# Editing a minibinder against a Panagrolaimus C-type lectin domain

The target is a C-type lectin domain-containing protein from Panagrolaimus.

Target sequence: MKYWLLLASIICYSIHAITSSEQIPTNPVTANCPEGYVYFQASHSCYGRDPGMIGWNTWAKAEQYCEKHGGHLPSLHSIEETKFIISFGTPDGWGVWVGLYSIDEINSWKWSDGTPTDYIPWIFGNDFPFNNDNINATCVYANPYWNPTGSLINDYCSTVNLFVCQIPVKNK

Starting binder: MSEEEKEKLIKKLKIEQIKLGQEIKRLVNEDGDPKKIYDLGEEIEEVFEKLEELGAVEPYEEQYHKIMLSGVREAYKEYLKEQ

Structure prediction before any mutation:
């Protein structure tokens, strides 16, 4: 009850009203993205969620939703992908879940889609997680508050963030 | 204040802003006390004003902050109506 009232206020003011000037995802010749998804060339993937799904949840439930739809929470391998994923967030404090998580109390990190962990843009450009003294902060979101080169923040997996799913494009 | 001291203060304030935002999100998810959520929103406003005074806020960040704060304040007003 209280949770959805706060989210409804934020959603009504959504990033659509603020980002109308420049944050329109390009949808070049992609044809193969499901409804509610947009194509991003740099990752050759579709990103989104079902129409009518608002796309907030805990990390685990968000990942489960994406897996049911043939995808995962997004993986990041470049600054371009990071900037694109941030564009789905609200800059007012709700981040966007990414597929990065730890099973060894923040000692190492994996992408839920199984891709190599070759790029982790921790906030402030650090080479360590934001909550580096909290072994239970084992899930990661992208911070939309500002446009930094490092954007990732670790947090409890039970908190709530926005999310989109990433579905790799199949060339058929 | 030196440029180095100013930069350290800005980073400290941005870290505080992020921590407050994380606490709000946790309380929202746990159906936590609406008064605490509201109070944390006012604490973020205080931190934001300090960042503004230091010249550490872009115009677009100001717009987004105002939307967030309005949302937190309005959610609390709606909660009070339902008591």
């Amino acid at each position: 009850m209280k949770y959805w009232l706060l989210l409804a206020s934020i959603i009504c003011y959504s990033i659509h009203a603020i980002t109308s000037s420049e944050q329109i995802p390009t949808n070049p010749v992609t044809a193969n993205c499901p409804e509610g998804y947009v194509y991003f060339q740099a990752s050759h993937s579709c990103y989104g969620r079902d129409p009518g799904m608002i796309g907030w949840n805990t990390w685990a439930k968000a990942e489960q939703y994406c897996e049911k739809h043939g995808g995962h929470l997004p993986s990041l391998h470049s600054i371009e992908e990071t900037k694109f994923i941030i564009s789905f967030g609200t800059p007012d404090g709700w981040g966007v879940w990414v597929g990065l998580y730890s099973i060894d109390e923040i000692n190492s990190w994996k992408w839920s889609d199984g891709t190599p962990t070759d790029y982790i843009p921790w906030i402030f450009g650090n080479d360590f997680p934001f909550n580096n003294d909290n072994i239970n902060a084992t899930c990661v979101y992208a911070n939309p508050y500002w446009n930094p080169t490092g954007s990732l923040i670790n947090d409890y997996c039970s908190t709530v963030n926005l999310f989109v799913c990433q579905i790799p494009v199949k060339n058929k | 204040m030196s440029e180095e001291e100013k930069e350290k203060l800005i980073k400290k304030l941005k870290i505080e802003q992020i921590k407050l935002g994380q606490e709000i999100k946790r309380l929202v998810n746990e159906d936590g006390d609406p008064k605490k959520i509201y109070d944390l929103g006012e604490e973020i406003e205080e931190v934001f004003e300090k960042l503004e005074e230091l010249g550490a806020v872009e115009p677009y960040e100001e717009q987004y902050h105002k939307i967030m704060l309005s949302g937190v304040r309005e959610a609390y007003k709606e909660y009070l109506k339902e008591q």

All structures and effects described here are a model's predictions, plausible but untested by experiment.

## Helix 1 and the target's aromatic loops

What happens when the starting binder, our first reference, takes I18->Y and D31->E?

Prediction: Computed affinity falls sharply. In the reference, I18 on helix 1 nestles against target F124, F130 and I153, while loop residue D31 only grazes the target. The mutant cannot be placed reliably. Tyrosine may be too bulky here, though its effect is not isolated.

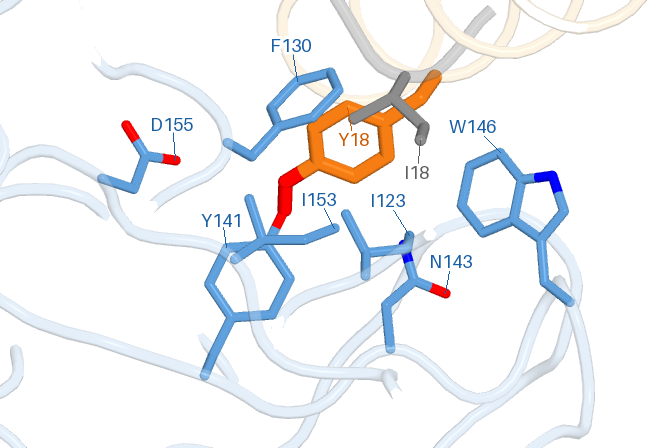
I18->Y near target F130, Y141 and I153, with the old side chain gray, the new one orange and target residues blue. The close-ups each come from a single predicted structure, whose polar contacts are dashed; the discussion ignores those that don't recur across predictions.

How do K25->R, V28->I and V72->P fare together?

Prediction: They are expected to impair binding, and no dependable pose emerges. Binder K25 and V28 originally lean on target W94, with K25 also hydrogen-bonding to target N161 and the G93 backbone. Larger side chains could crowd this patch, or proline could distort helix 3.

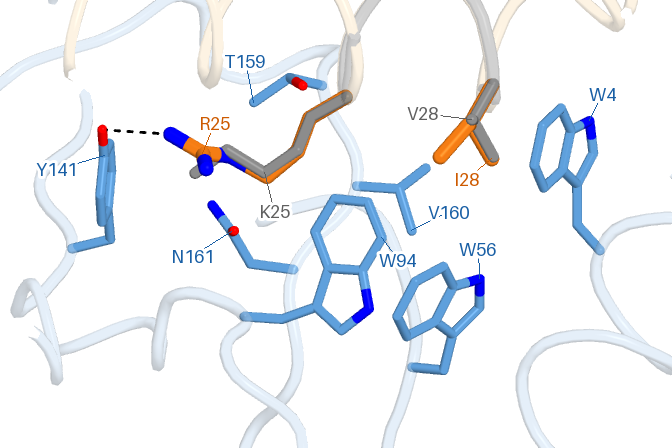
K25->R and V28->I beside target W4, W94 and N161.

What about I18->L with K25->D?

Prediction: This mutant is far inferior by the score, and its placement is uncertain. Aspartate reverses lysine's charge and lacks the long hydrocarbon stem that can lie along target W94. Leucine's different branching may contribute too.

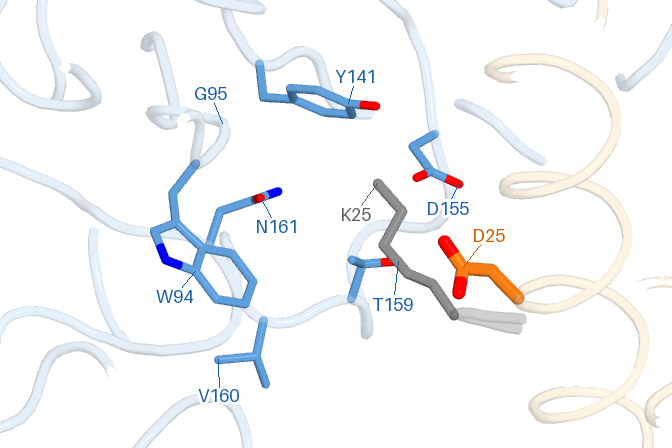
K25->D among target W94, D155 and N161.

Does pairing K11->Q with I18->G make a difference?

Prediction: Modelled affinity falls, leaving no trustworthy pose. Both original residues rest against target F124. Glycine removes a hydrophobic side chain and tends to loosen helices, either of which could matter.

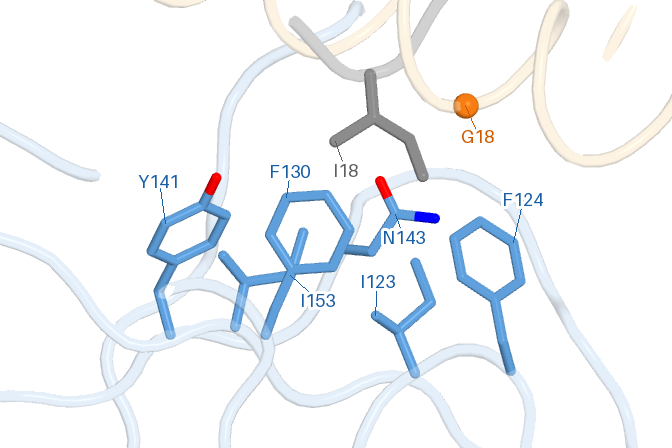
I18->G facing target F124, F130 and I153.

What if I18->L comes with Q22->M?

Prediction: The pair is predicted to impair binding, and the model settles on no clear arrangement. Binder Q22 hydrogen-bonds to target N131, Y141 and the N154 backbone. Methionine cannot reproduce that network, a plausible cost alongside the reshaping at position 18.

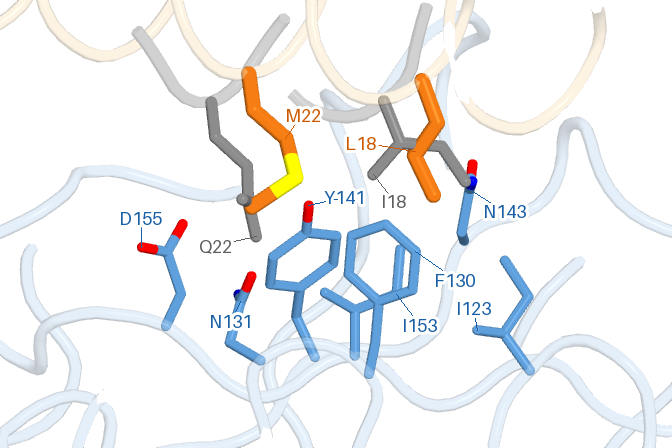
I18->L and Q22->M near target F130, N131 and Y141.

## Helix 3 and its neighbours along the binding face

How does the binder respond to E61->L and A75->K, both on helix 3?

Prediction: It is inferior by the score, so the starting design remains the reference. Binder E61 originally skims target Y145 and W146, and A75 sits against target L6. A long, charged lysine may suit that hydrophobic neighbour poorly, but there is no reliable pose to check.

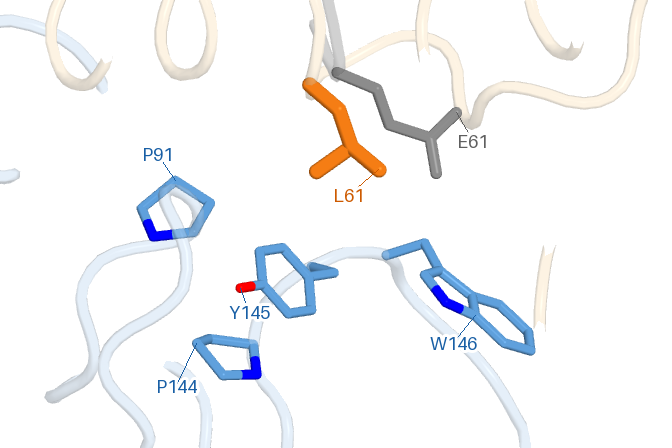
E61->L, with the mutant laid onto the reference pose, near target P144, Y145 and W146.

What do G21->Y and Y60->V bring?

Prediction: Computed affinity rises, and this mutant becomes the reference. Glycine on helix 1 makes no lasting contact, whereas Y21 lies against target D92, G93 and W94 and hydrogen-bonds to the D92 backbone. Position 60 on helix 3 stays marginal. Filling the space beside the target loop probably helps, though the edits are not tested separately.

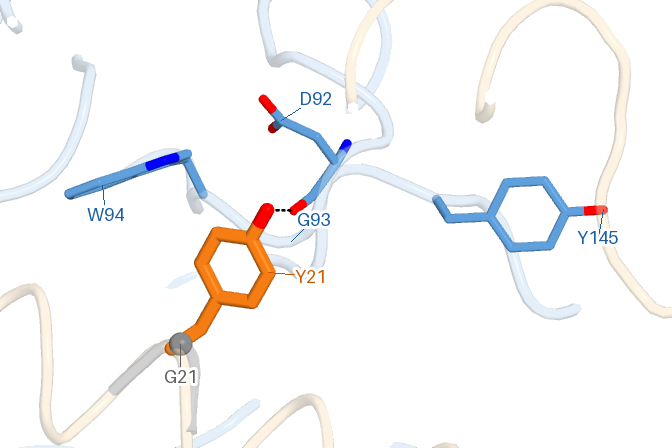
G21->Y beside target D92, G93 and W94.

Where do Q17->F, M68->K and K77->E lead?

Prediction: They are expected to improve binding, and all three join the reference. Unlike glutamine, F17 on helix 1 engages target Y145 and W146, natural partners for an aromatic ring. On helix 3, K68 keeps methionine's contact with target D92, adds G93 and W94, and hydrogen-bonds to the G93 backbone. Its positive charge may suit the nearby aspartate. Position 77 has no persistent contact in either form.

The pose also shifts: binder K14 reaches target W146, while binder Y21 loses its packing against target D92 and G93, and binder Q22 its bond to target N131. The gain may therefore be spread across the interface.

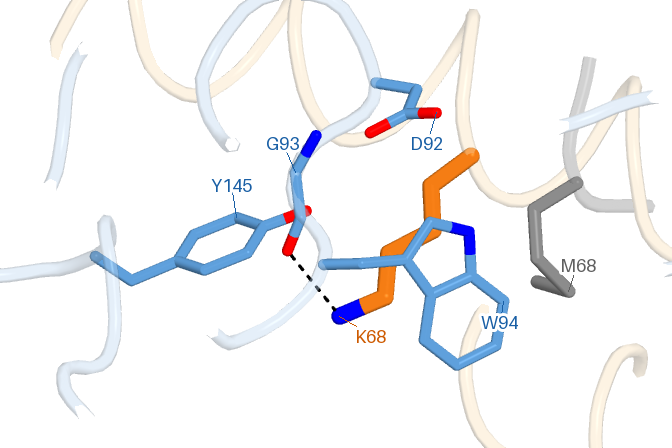
M68->K next to target D92, G93 and W94.

What follows from I37->V and G71->M?

Prediction: The mutant is superior by the score and takes over as the reference. Where glycine on helix 3 hardly reaches the target, M71 spans I10 and I11 on a target helix and D92 and W94 on a target loop. Position 37 on helix 2 touches target Y3 either way. Flexible, hydrophobic methionine plausibly fills a gap, outweighing losses such as binder I18's contact with target F124.

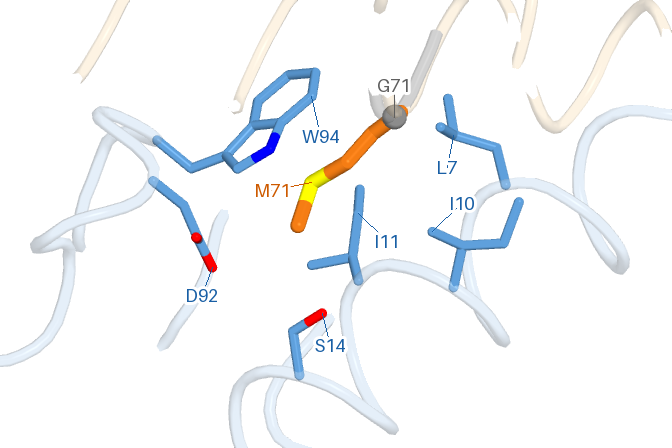
G71->M amid target I10, I11, D92 and W94.

## Around the target's P91 and Y145

How does this reference take I18->V, D31->S and Y64->F?

Prediction: Modelled affinity falls steeply. The smaller V18 regains target F124 but loses W146 and I153. S31 trades a salt bridge with target K2 for contact with W4. On helix 3, Y64 touches target T90, P91, G93, P144 and Y145, whereas F64 retains only P91. Any of these losses could contribute.

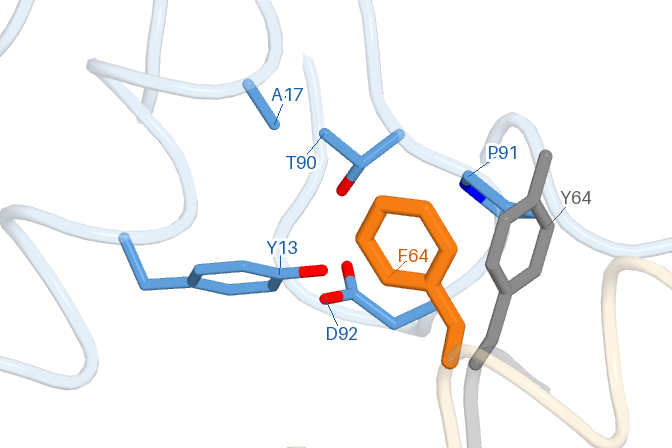
Y64->F, with the old binder laid onto the new pose, near target T90, P91 and D92.

And if Y64->F is paired with E61->Q?

Prediction: These edits are predicted to impair binding. F64 again has a narrower footprint, touching target P91 and D92. Q61 stays against target Y145 and W146, but its hydrogen bonding moves from W146 to Y145. Losing the glutamate's bonds or the tyrosine's hydroxyl may alter how helix 3 sits.

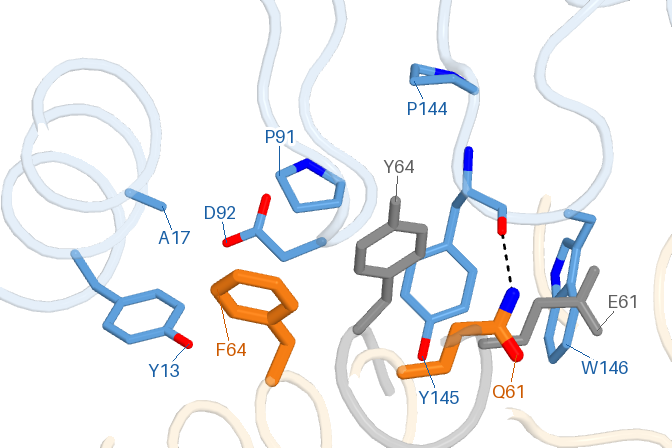
Y64->F and E61->Q alongside target P91, D92, Y145 and W146.

## The target's W94 and N-terminal segment

What is the effect of K25->L with Y64->A?

Prediction: Computed affinity is about the same, and the reference stays. L25 gives up the hydrogen bond to target N161 but lies against W56 and W94, while A64 contacts only target Y145. Leucine's hydrophobic packing might offset the missing ring, or Y64 may matter less than its contacts suggest. Either way, tyrosine is not indispensable here.

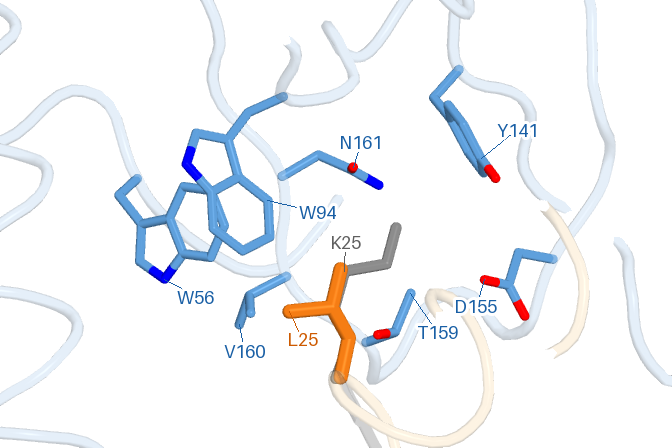
K25->L near target W56, W94 and N161.

Do V28->L and D31->N change anything?

Prediction: The mutant is roughly level by the score and is not carried forward. Leucine meets the same target residues as valine: Y3, W4 and L7. N31 loses the salt bridge to target K2, suggesting that this charge pair adds little.

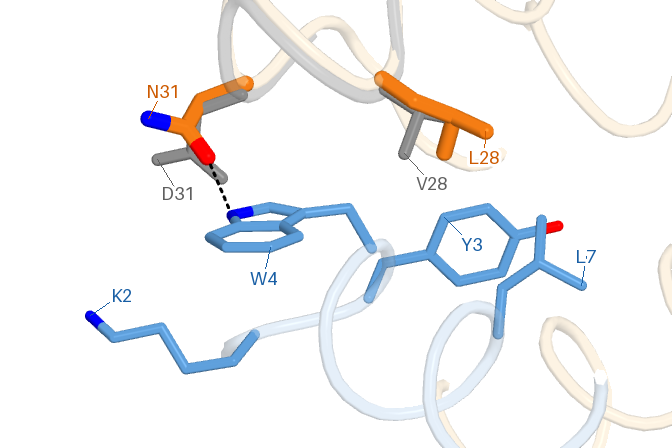
V28->L and D31->N beside target K2, Y3, W4 and L7.

What comes of F17->S and K68->E?

Prediction: Expected affinity falls. S17 hydrogen-bonds to target W146 but gives up the aromatic packing against it and Y145. E68 loses target G93 and W94 and sits against D92, where like charges may repel. Both edits remove interactions that accompanied an earlier gain.

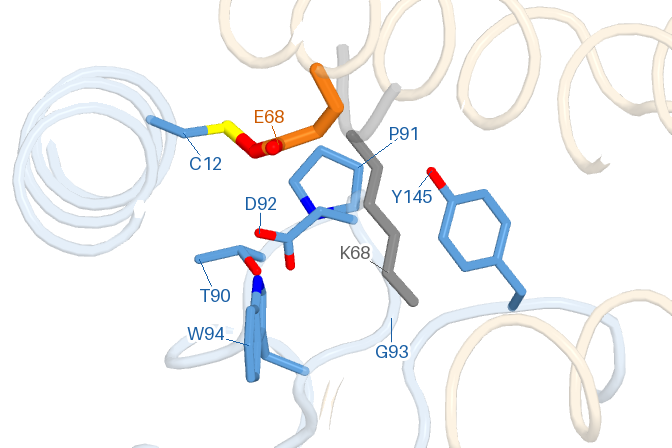
K68->E facing target D92, G93 and W94.

How do K25->R and H65->N compare with the reference?

Prediction: They are predicted to impair binding severely. R25 keeps target W94 and the bond to N161 but loses V160. On helix 3, N65 lacks the hydrogen bond that H65's backbone makes to target Y145. These modest changes, even with a few losses elsewhere, do not readily explain so large a drop.

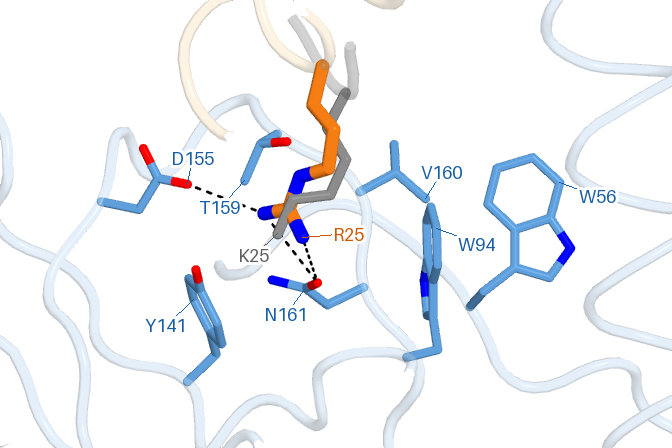
K25->R among target W94, V160 and N161.

## The whole interface

The best design is the reference established by I37->V and G71->M, which also carries Q17->F, G21->Y, Y60->V, M68->K and K77->E. It is far superior to the start by the score, and its interface is predicted with confidence.

Final binder: MSEEEKEKLIKKLKIEFIKLYQEIKRLVNEDGDPKKVYDLGEEIEEVFEKLEELGAVEPVEEQYHKIKLSMVREAYEEYLKEQ

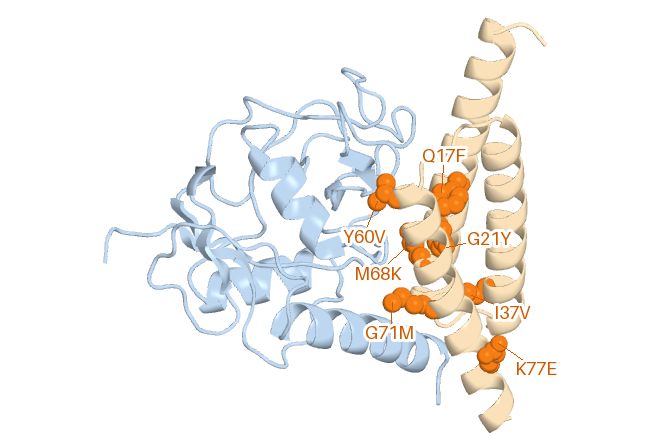
The final complex, with the target pale blue, the binder pale orange and side chains that differ from the start as orange spheres.

What does this target want from a binder? Since the edits come in groups, preferences at single positions are inferences. On helix 1, the predictions favor aromatic rings at 17, against target Y145 and W146, and at 21, against target W94. They also favor keeping isoleucine at 18, beside target F130 and I153, and a hydrogen-bonding glutamine at 22 for target Y141.

On helix 3, they favor lysine at 68 by the target's D92 to W94 loop, and a long hydrophobic side chain at 71 reaching target I10 and I11. Binder E61, H65 and the small A75 appear worth keeping. There is latitude for leucine at 25 or 28, asparagine at 31 and alanine at 64, at least in the pairs tried.

The predictions disfavor combinations that replace binder I18, put arginine or aspartate at 25, phenylalanine at 64 or an acid at 68, or bring proline into helix 3.